# Editing a minibinder against a Flavobacterium PsbP C-terminal domain-containing protein

The target was the PsbP C-terminal domain-containing protein from Flavobacterium.

Target sequence: MKRVFQMLLVALVVASCNKKASTEDANADTATETKTETPAVAYVFNEADWVETDLSAINKAYPILVKLPKTAKITPSDVNPEELMVTINEETGVDVSTTFENTTEEAVKRYKAQFAAGAKTTKVLKEDADGFIYEELATEGYDAQYRFFFMLKAKGEGCYVFHNRATGIVGGTKEAAEKMYETIKSSAKLK

Starting binder sequence: KPKYTPREAYAARDKIREYIDYLYRKGKIDLDELLELIGYAADLFARNADADEFEEFEAFVKSLA

Structure prediction before any mutation:
């Protein structure tokens, strides 16, 4: 399994290089399309905007009360429609999902390994028993991002997971990410 | 194909990472495979890969379902 899997990853890299060379001649950098990337407006945390929200009113699988911005739009996730996507603005949001770890500590350990250790371009800034905050370090053309995970233990098996989405450009500030994390952590409770 | 804007690149990487996590939670891949796939997504992002490379990797990840 692993050797076949690794071979497939290597094949993808080779194919991508071939396509990249071919595509560059045909399409990529000659496109002067006016993709106006609207300048990102970094989310500024405002505590008064954050109000207790009943997620079970939107999806009964989430019997959770939690503070979220009153103007946020909550919809099914595009990736996994059984999950919730909280949209704060074009650049900022919170995803709400489930995971199978039976303690928040196990979930923290796995999500750290998945997002903070494997990327090599991340730094854990804060770790609690039920969540963590990390920095995705700046790279070519991309500002640093400040991300968090917060887990709420479910009554049955597993945990609910809250994490903020990456912003596309000038990301949210460290302060905003920290304040969002603390507000979710201090307010989230099972109905 | 053209390169993604920064917003598009973040969205593409995050979508792929969310799907990799979904595969792990469904038992389709193990932890080592999870970490390798997450690492590859990070490498694509760090080297500012073309949209084609992100799309090919997403298709590969979806093929593991």

All structures and binding effects described here were predicted by computation, and none was measured.

## Round 1: P6H

The P6H variant's predicted affinity stayed about level with the starting design, which remained the running best. In the binder's first helix, P6 had rested against target Y142 and I169. Histidine kept the Y142 contact, exchanged I169 for target E140 and made a backbone hydrogen bond to target E37. Meanwhile, binder A9 and N48 lost touch with target Y142, so gains and losses may have cancelled.

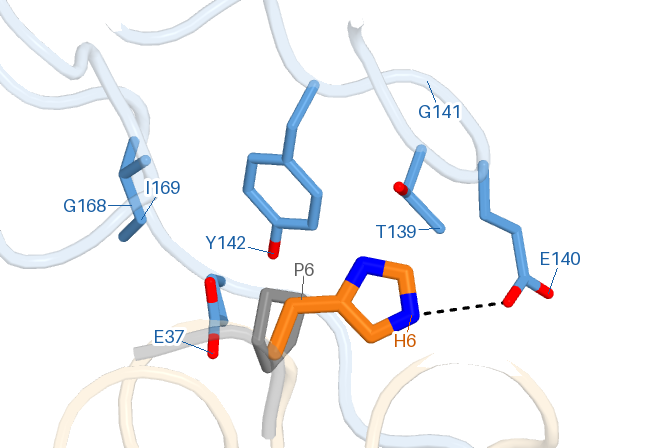
P6H, with the old side chain in gray, the new one in orange and target residues, including E37, E140, Y142 and I169, in blue. Only one of the repeated predictions is pictured each time, with dashes for its possible hydrogen bonds; some don't hold up in repeat predictions, and the text doesn't count them.

## Round 2: F60Y

Given F60Y, the model expected improved binding, and the variant became the running best. This third-helix ring gained a hydroxyl and switched partners from target L8 to target F5. In the second helix, binder E33 formed a salt bridge with target K2, while binder I38 and A42 reached target A117 and G118. Closer seating of that helix may have outweighed losses such as the bridge from binder E8 to target K35.

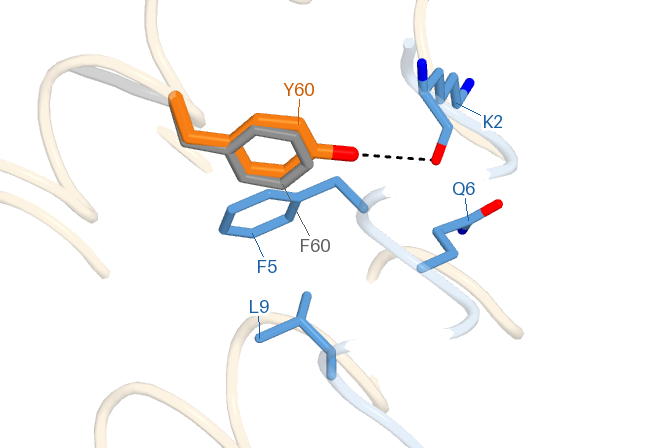
F60Y near target K2, F5, Q6 and L9, with the old binder laid onto the new pose.

## Round 3: R13N

The modelled grip of the R13N variant neither tightened nor loosened appreciably, and the edit was not kept. First-helix R13 had formed a salt bridge with target E136 while lying close to the positive target R147. The shorter, neutral asparagine found no lasting partner. The pose shifted, and binder R17 lost the same attraction and repulsion. Relief from like charges may have paid for the missing bridges.

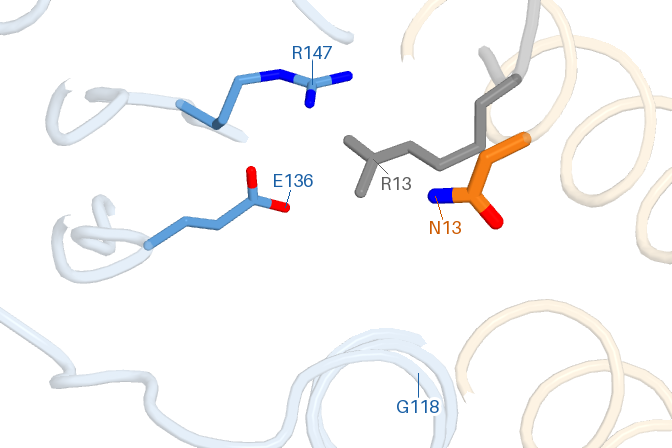
R13N with target G118, E136 and R147.

## Round 4: Y10R

The Y10R variant's computed affinity roughly matched the running best, so tyrosine stayed. At this first-helix position, arginine lay against target Y142 and Q145 just as tyrosine had, suggesting that its long stem and flat end could stand in for a ring. Elsewhere, binder T5 met target K35, and binder E33 lost its bridge to target K2.

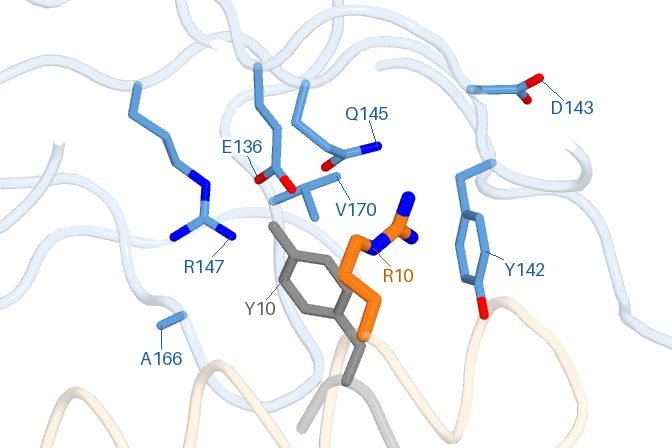
Y10R among target E136, Y142, D143, Q145 and R147.

## Round 5: L34I, A42M and F57Y

Given L34I, A42M and F57Y together, the model expected diminished binding, and the set was dropped. In the second helix, I34 preserved leucine's contact with target Q114, but M42 lost alanine's contact with target G118. In the third helix, F57 had touched target F5 and L9, whereas Y57 had no stable partner. Either extra bulk at binder position 42 or a hydroxyl facing nonpolar residues could have been responsible.

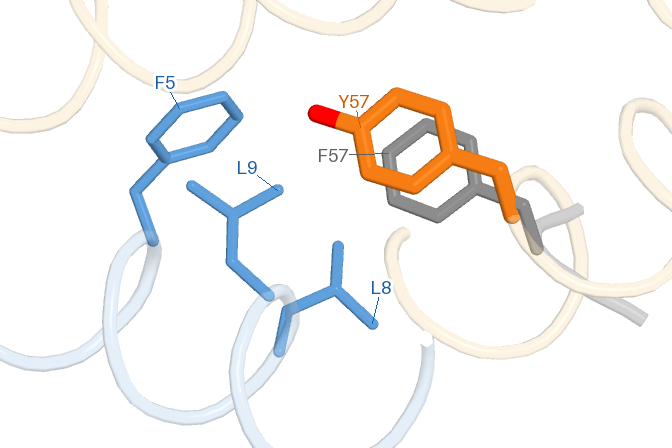
F57Y with target F5, L8 and L9.

## Round 6: D21M

The predicted grip of the D21M variant loosened sharply, and the edit was discarded. From the first helix, D21 had made a salt bridge with target R110 and hydrogen bonds to target Y111 and Q114. Methionine could offer neither the charge nor comparable hydrogen bonding, and the variant could not be placed reliably on the target. This suggested that the aspartate anchored the interface.

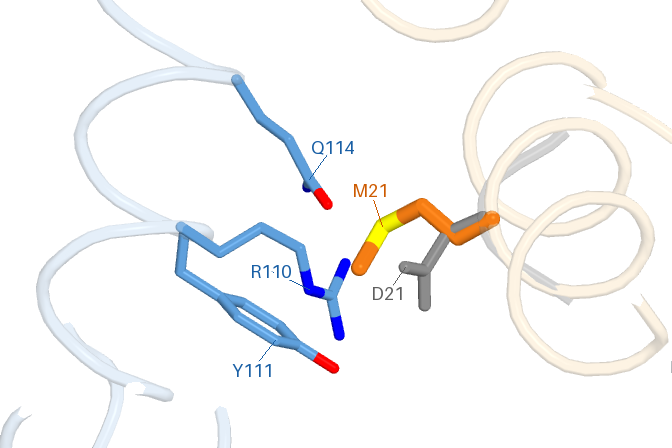
D21M with target R110, Y111 and Q114.

## Round 7: K1G, Y10R and Y22L

With K1G, Y10R and Y22L, predicted affinity rose far above the running best, and all three edits were carried forward. At the binder's N-terminus, K1 had lacked a regular partner, and glycine only grazed target S22 and D25. Binder R10 retained tyrosine's contacts with target Y142 and Q145 and added a hydrogen bond to the backbone of target G168. Farther along the first helix, L22 took over tyrosine's place against target N80.

The pose shifted, bringing binder T5 and R7 against target E37. Y10R alone had made little difference in round 4, so the gain presumably required one or both of the other edits, perhaps in combination with it.

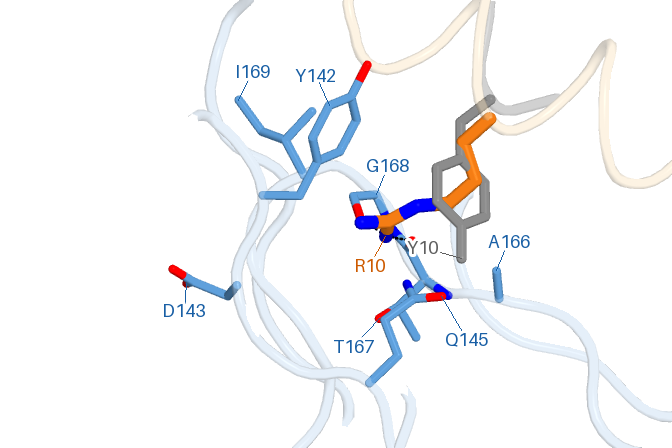
Y10R with target Y142, D143, Q145 and G168.

## Round 8: E33K

Given E33K, the model expected greatly diminished binding, and glutamate was retained. In the running best, second-helix E33 hydrogen-bonded to the backbone of target M1 and leaned on target M1 and V4. The lysine variant had no dependable bound arrangement. Reversing the charge near target K2 and R3 may have introduced repulsion, although there were no new contacts to confirm this.

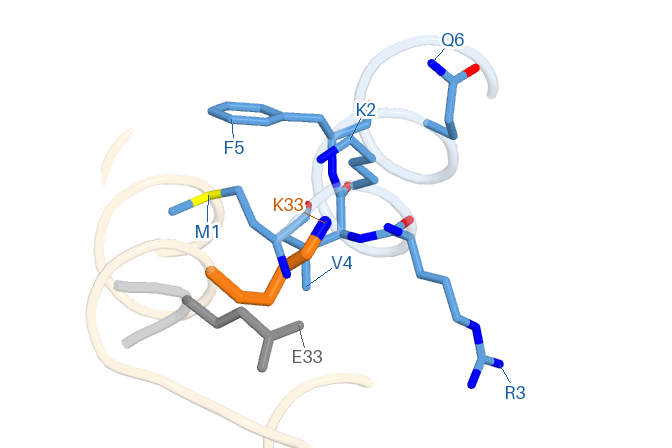
E33K beside target M1 through Q6, with the variant laid onto the earlier design's pose.

## Round 9: E18V

The computed grip of the E18V variant loosened greatly, and the edit was set aside. First-helix E18 had touched target V79 while sitting near the similarly charged target D95. Valine kept the V79 contact and removed the apparent repulsion, so local contacts did not explain the result. The losses appeared farther away, where binder T5 left target K35 and E37, and binder R7 lost its backbone hydrogen bond to target E37.

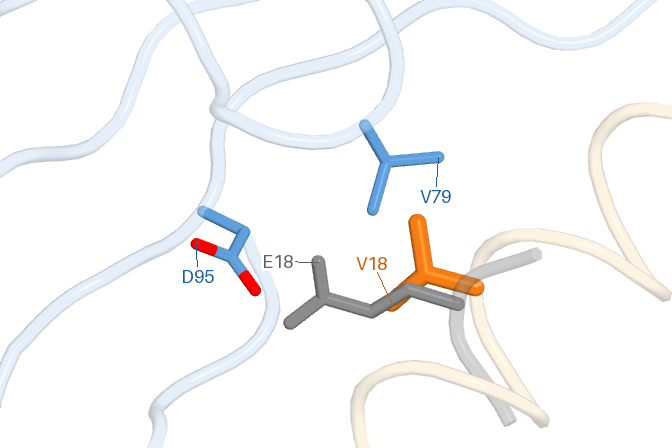
E18V with target V79 and D95.

## Round 10: D21I

The D21I variant's predicted affinity sank far below the running best, and aspartate stayed. Isoleucine still touched target Q114 but gave up the salt bridge to target R110 and the hydrogen bonds to target Y111 and Q114. The binder shifted, and its I38 also left target Q114. As with methionine, a nonpolar side chain seemed unable to satisfy this polar site.

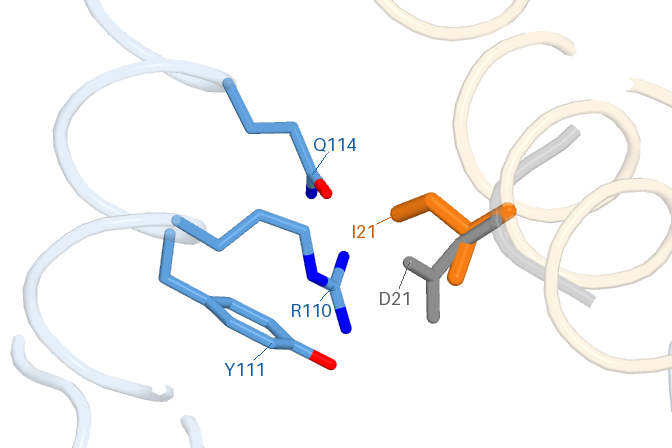
D21I with target R110, Y111 and Q114.

## Round 11: Y24W

Given Y24W, the model expected much weaker binding, and the edit was not adopted. Late in the first helix, Y24 had lain against target F100 and R110. Tryptophan reached the same residues, but the pose moved. Binder R10 gained a bridge to target E136 while approaching target R147, and binder D14 came near target E136. The larger ring may have displaced the helix enough to bring these like charges together.

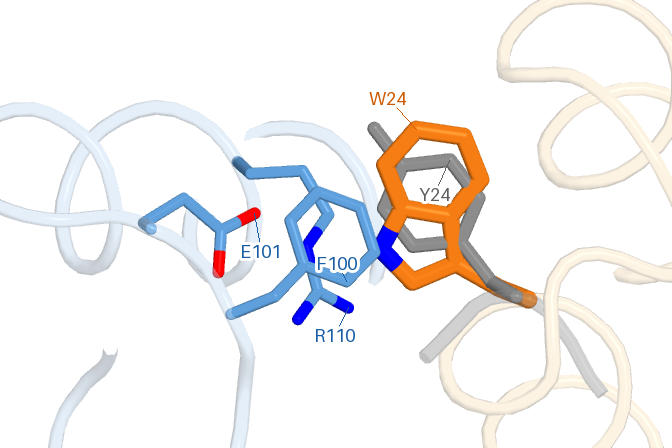
Y24W with target F100, E101 and R110.

## Round 12: R7Y, D14M and E18R

With R7Y, D14M and E18R, the modelled grip loosened severely, and none of these first-helix edits was kept. Binder R7 had bridged to target E91 and contacted target E37 and G168, whereas tyrosine met only target E90. Binder M14 traded aspartate's bridge to target R147 for contact with target E91 and T167.

Binder R18 stayed against target V79 and gained a bridge to target D78, but also pressed close to the positive target R165. The pose shifted. Broken charge pairs were a plausible cause, though no single edit could be blamed.

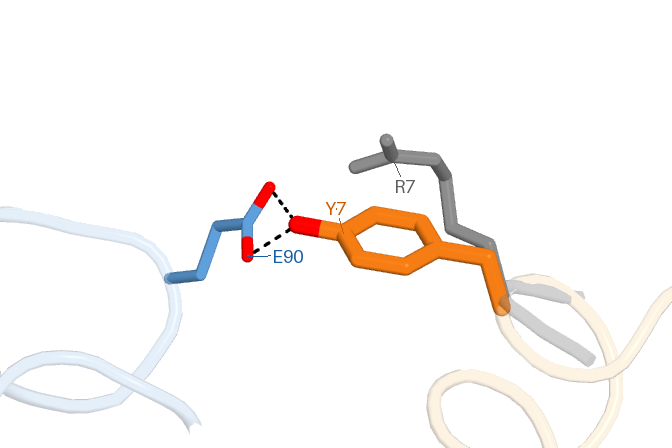
R7Y near target E90, with the old binder laid onto the new pose.

## Round 13: R17K, D32E and E56P

With R17K, D32E and E56P, computed affinity fell far below the running best, and the set was rejected. First-helix R17 had rested on target F115 and bridged to target E136, close to target R147. Second-helix D32 had touched target M1, and third-helix E56 had only brushed target A15 and N18. The variant yielded no trustworthy placement. Lysine's shorter reach or proline's tendency to break helices might have mattered, but the effects could not be separated.

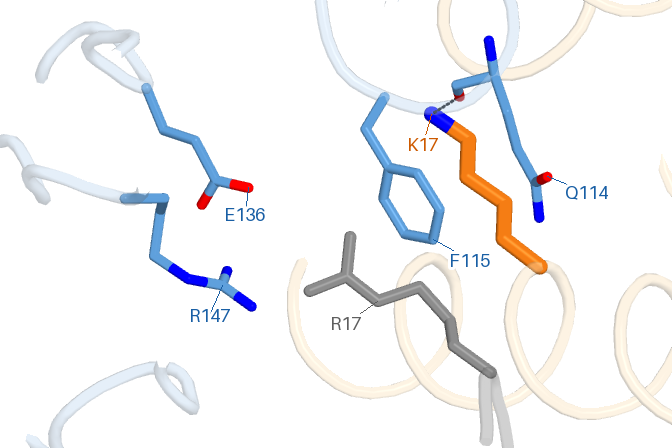
R17K with target Q114, F115, E136 and R147.

## Round 14: R25G

Given R25G, the model expected sharply diminished binding, so arginine remained. Near the end of the first helix, R25 had bridged to target E83, hydrogen-bonded to the backbone of target T98 and lain along target T99. Glycine maintained none of this. Binder D21 also lost its close fit against target Y111 and came near target E83, suggesting that arginine had both fastened the helix and offset nearby negative charges.

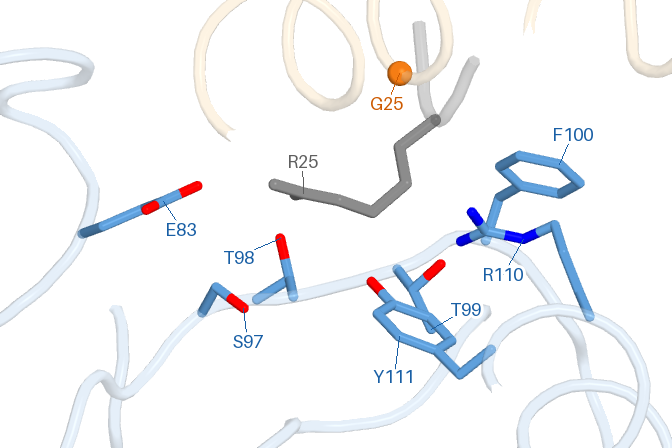
R25G with target E83, T98, T99, R110 and Y111.

## Round 15: R13Y

The predicted grip of the R13Y variant loosened, and the edit was dropped. Tyrosine lost arginine's bridge to target E136 and made no persistent contact. Binder R10 picked up that bridge, but left target Y142 and approached target R147. Asparagine had lost the same bridge at little cost in an earlier design, so the ring's bulk or the rearrangement of binder R10 seemed a likelier cause than the missing bridge alone.

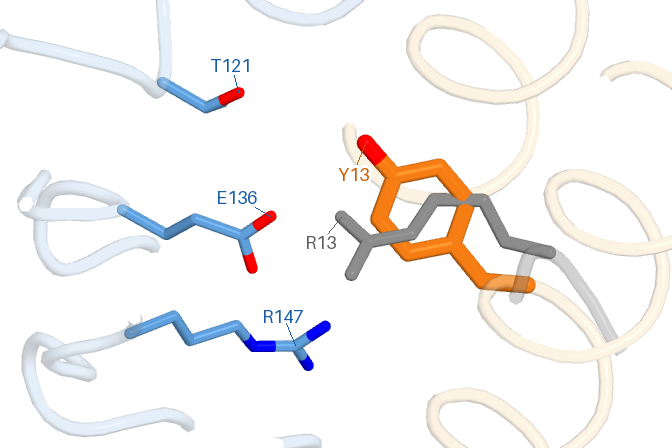
R13Y with target T121, E136 and R147.

## Round 16: Y24F

The Y24F variant's modelled affinity stayed about level with the running best, which kept its tyrosine. Phenylalanine held the same contacts with target F100 and R110, although binder R7 and Y40 eased away from target E37 and L8, respectively. Taken with Y24W, this suggested that ring size mattered more here than the hydroxyl.

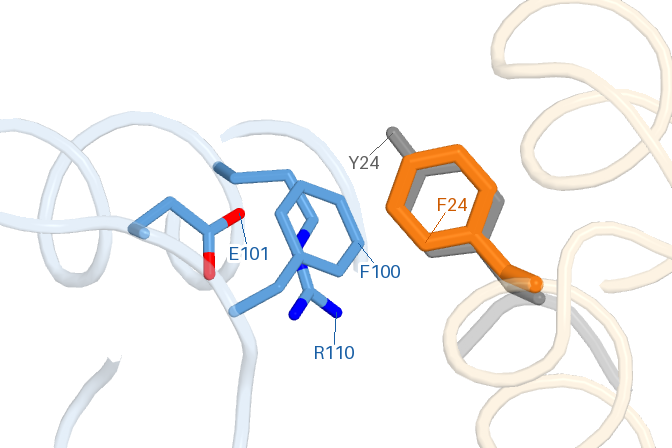
Y24F with target F100, E101 and R110.

## Round 17: D21I, E36Y and Y60F

Given D21I, E36Y and Y60F, the model expected diminished binding, and the set was not carried forward. Binder I21 again reduced aspartate's polar network to a simple contact with target Q114. Second-helix Y36 kept glutamate's contact with target F5 and added target L8, while binder F60 kept target M7 and L8 and added target V4. The decline was smaller than with D21I alone, so the wider nonpolar contact may have partly compensated.

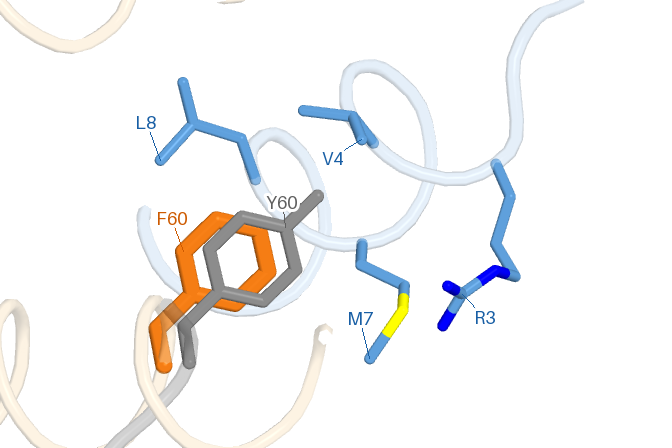
Y60F with target R3, V4, M7 and L8.

## Round 18: F45M

The computed grip of the F45M variant tightened, and it became the running best. In the second helix, both phenylalanine and methionine sat against target Y142, and no contacts changed elsewhere, which left the gain unexplained. The flexible methionine may simply have fitted the target's ring more comfortably.

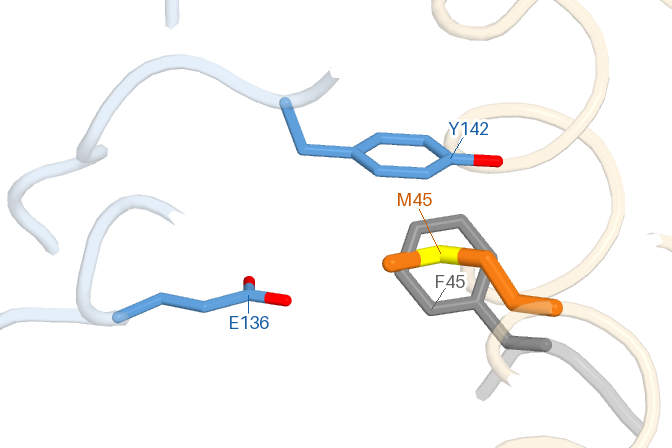
F45M with target E136 and Y142.

## The final design

The best design overall carried K1G, Y10R, Y22L, F45M and F60Y. It was predicted to bind far better than the starting design, and its interface was modelled with confidence.

Final binder sequence: GPKYTPREARAARDKIREYIDLLYRKGKIDLDELLELIGYAADLMARNADADEFEEFEAYVKSLA

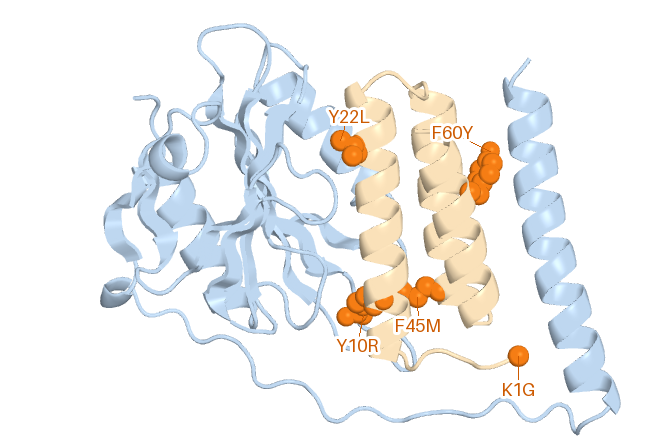
The whole final complex, with the target in pale blue, the binder in pale orange and side chains that differ from the start as orange spheres.

## What the predictions favored

The predictions favored a first helix whose charges complemented the target. The clearest needs were aspartate at binder position 21, facing target R110, Y111 and Q114, and arginine at 25, facing target E83 and the T98 backbone. Binder R7 and D14 paired with target E91 and R147, and binder R17 lay on target F115, although these three were only changed in groups. Glutamate at binder position 18 was strongly preferred to valine, despite a like charge nearby.

Around these charges, the predictions favored tyrosine or phenylalanine at binder position 24 against target F100 and R110, methionine at 45 against target Y142, and tyrosine at 60, though it had no steady target contact in the final complex. Binder G1, R10 and L22 were favored as a set. Histidine at binder position 6 and asparagine at 13 were tolerated in early designs.

The changes to avoid, by these predictions, were nonpolar residues at binder position 21, glycine at 25, tryptophan at 24, tyrosine at 13, valine at 18 and lysine at 33. Added nonpolar contact elsewhere did not make up for losing the polar anchor at binder position 21.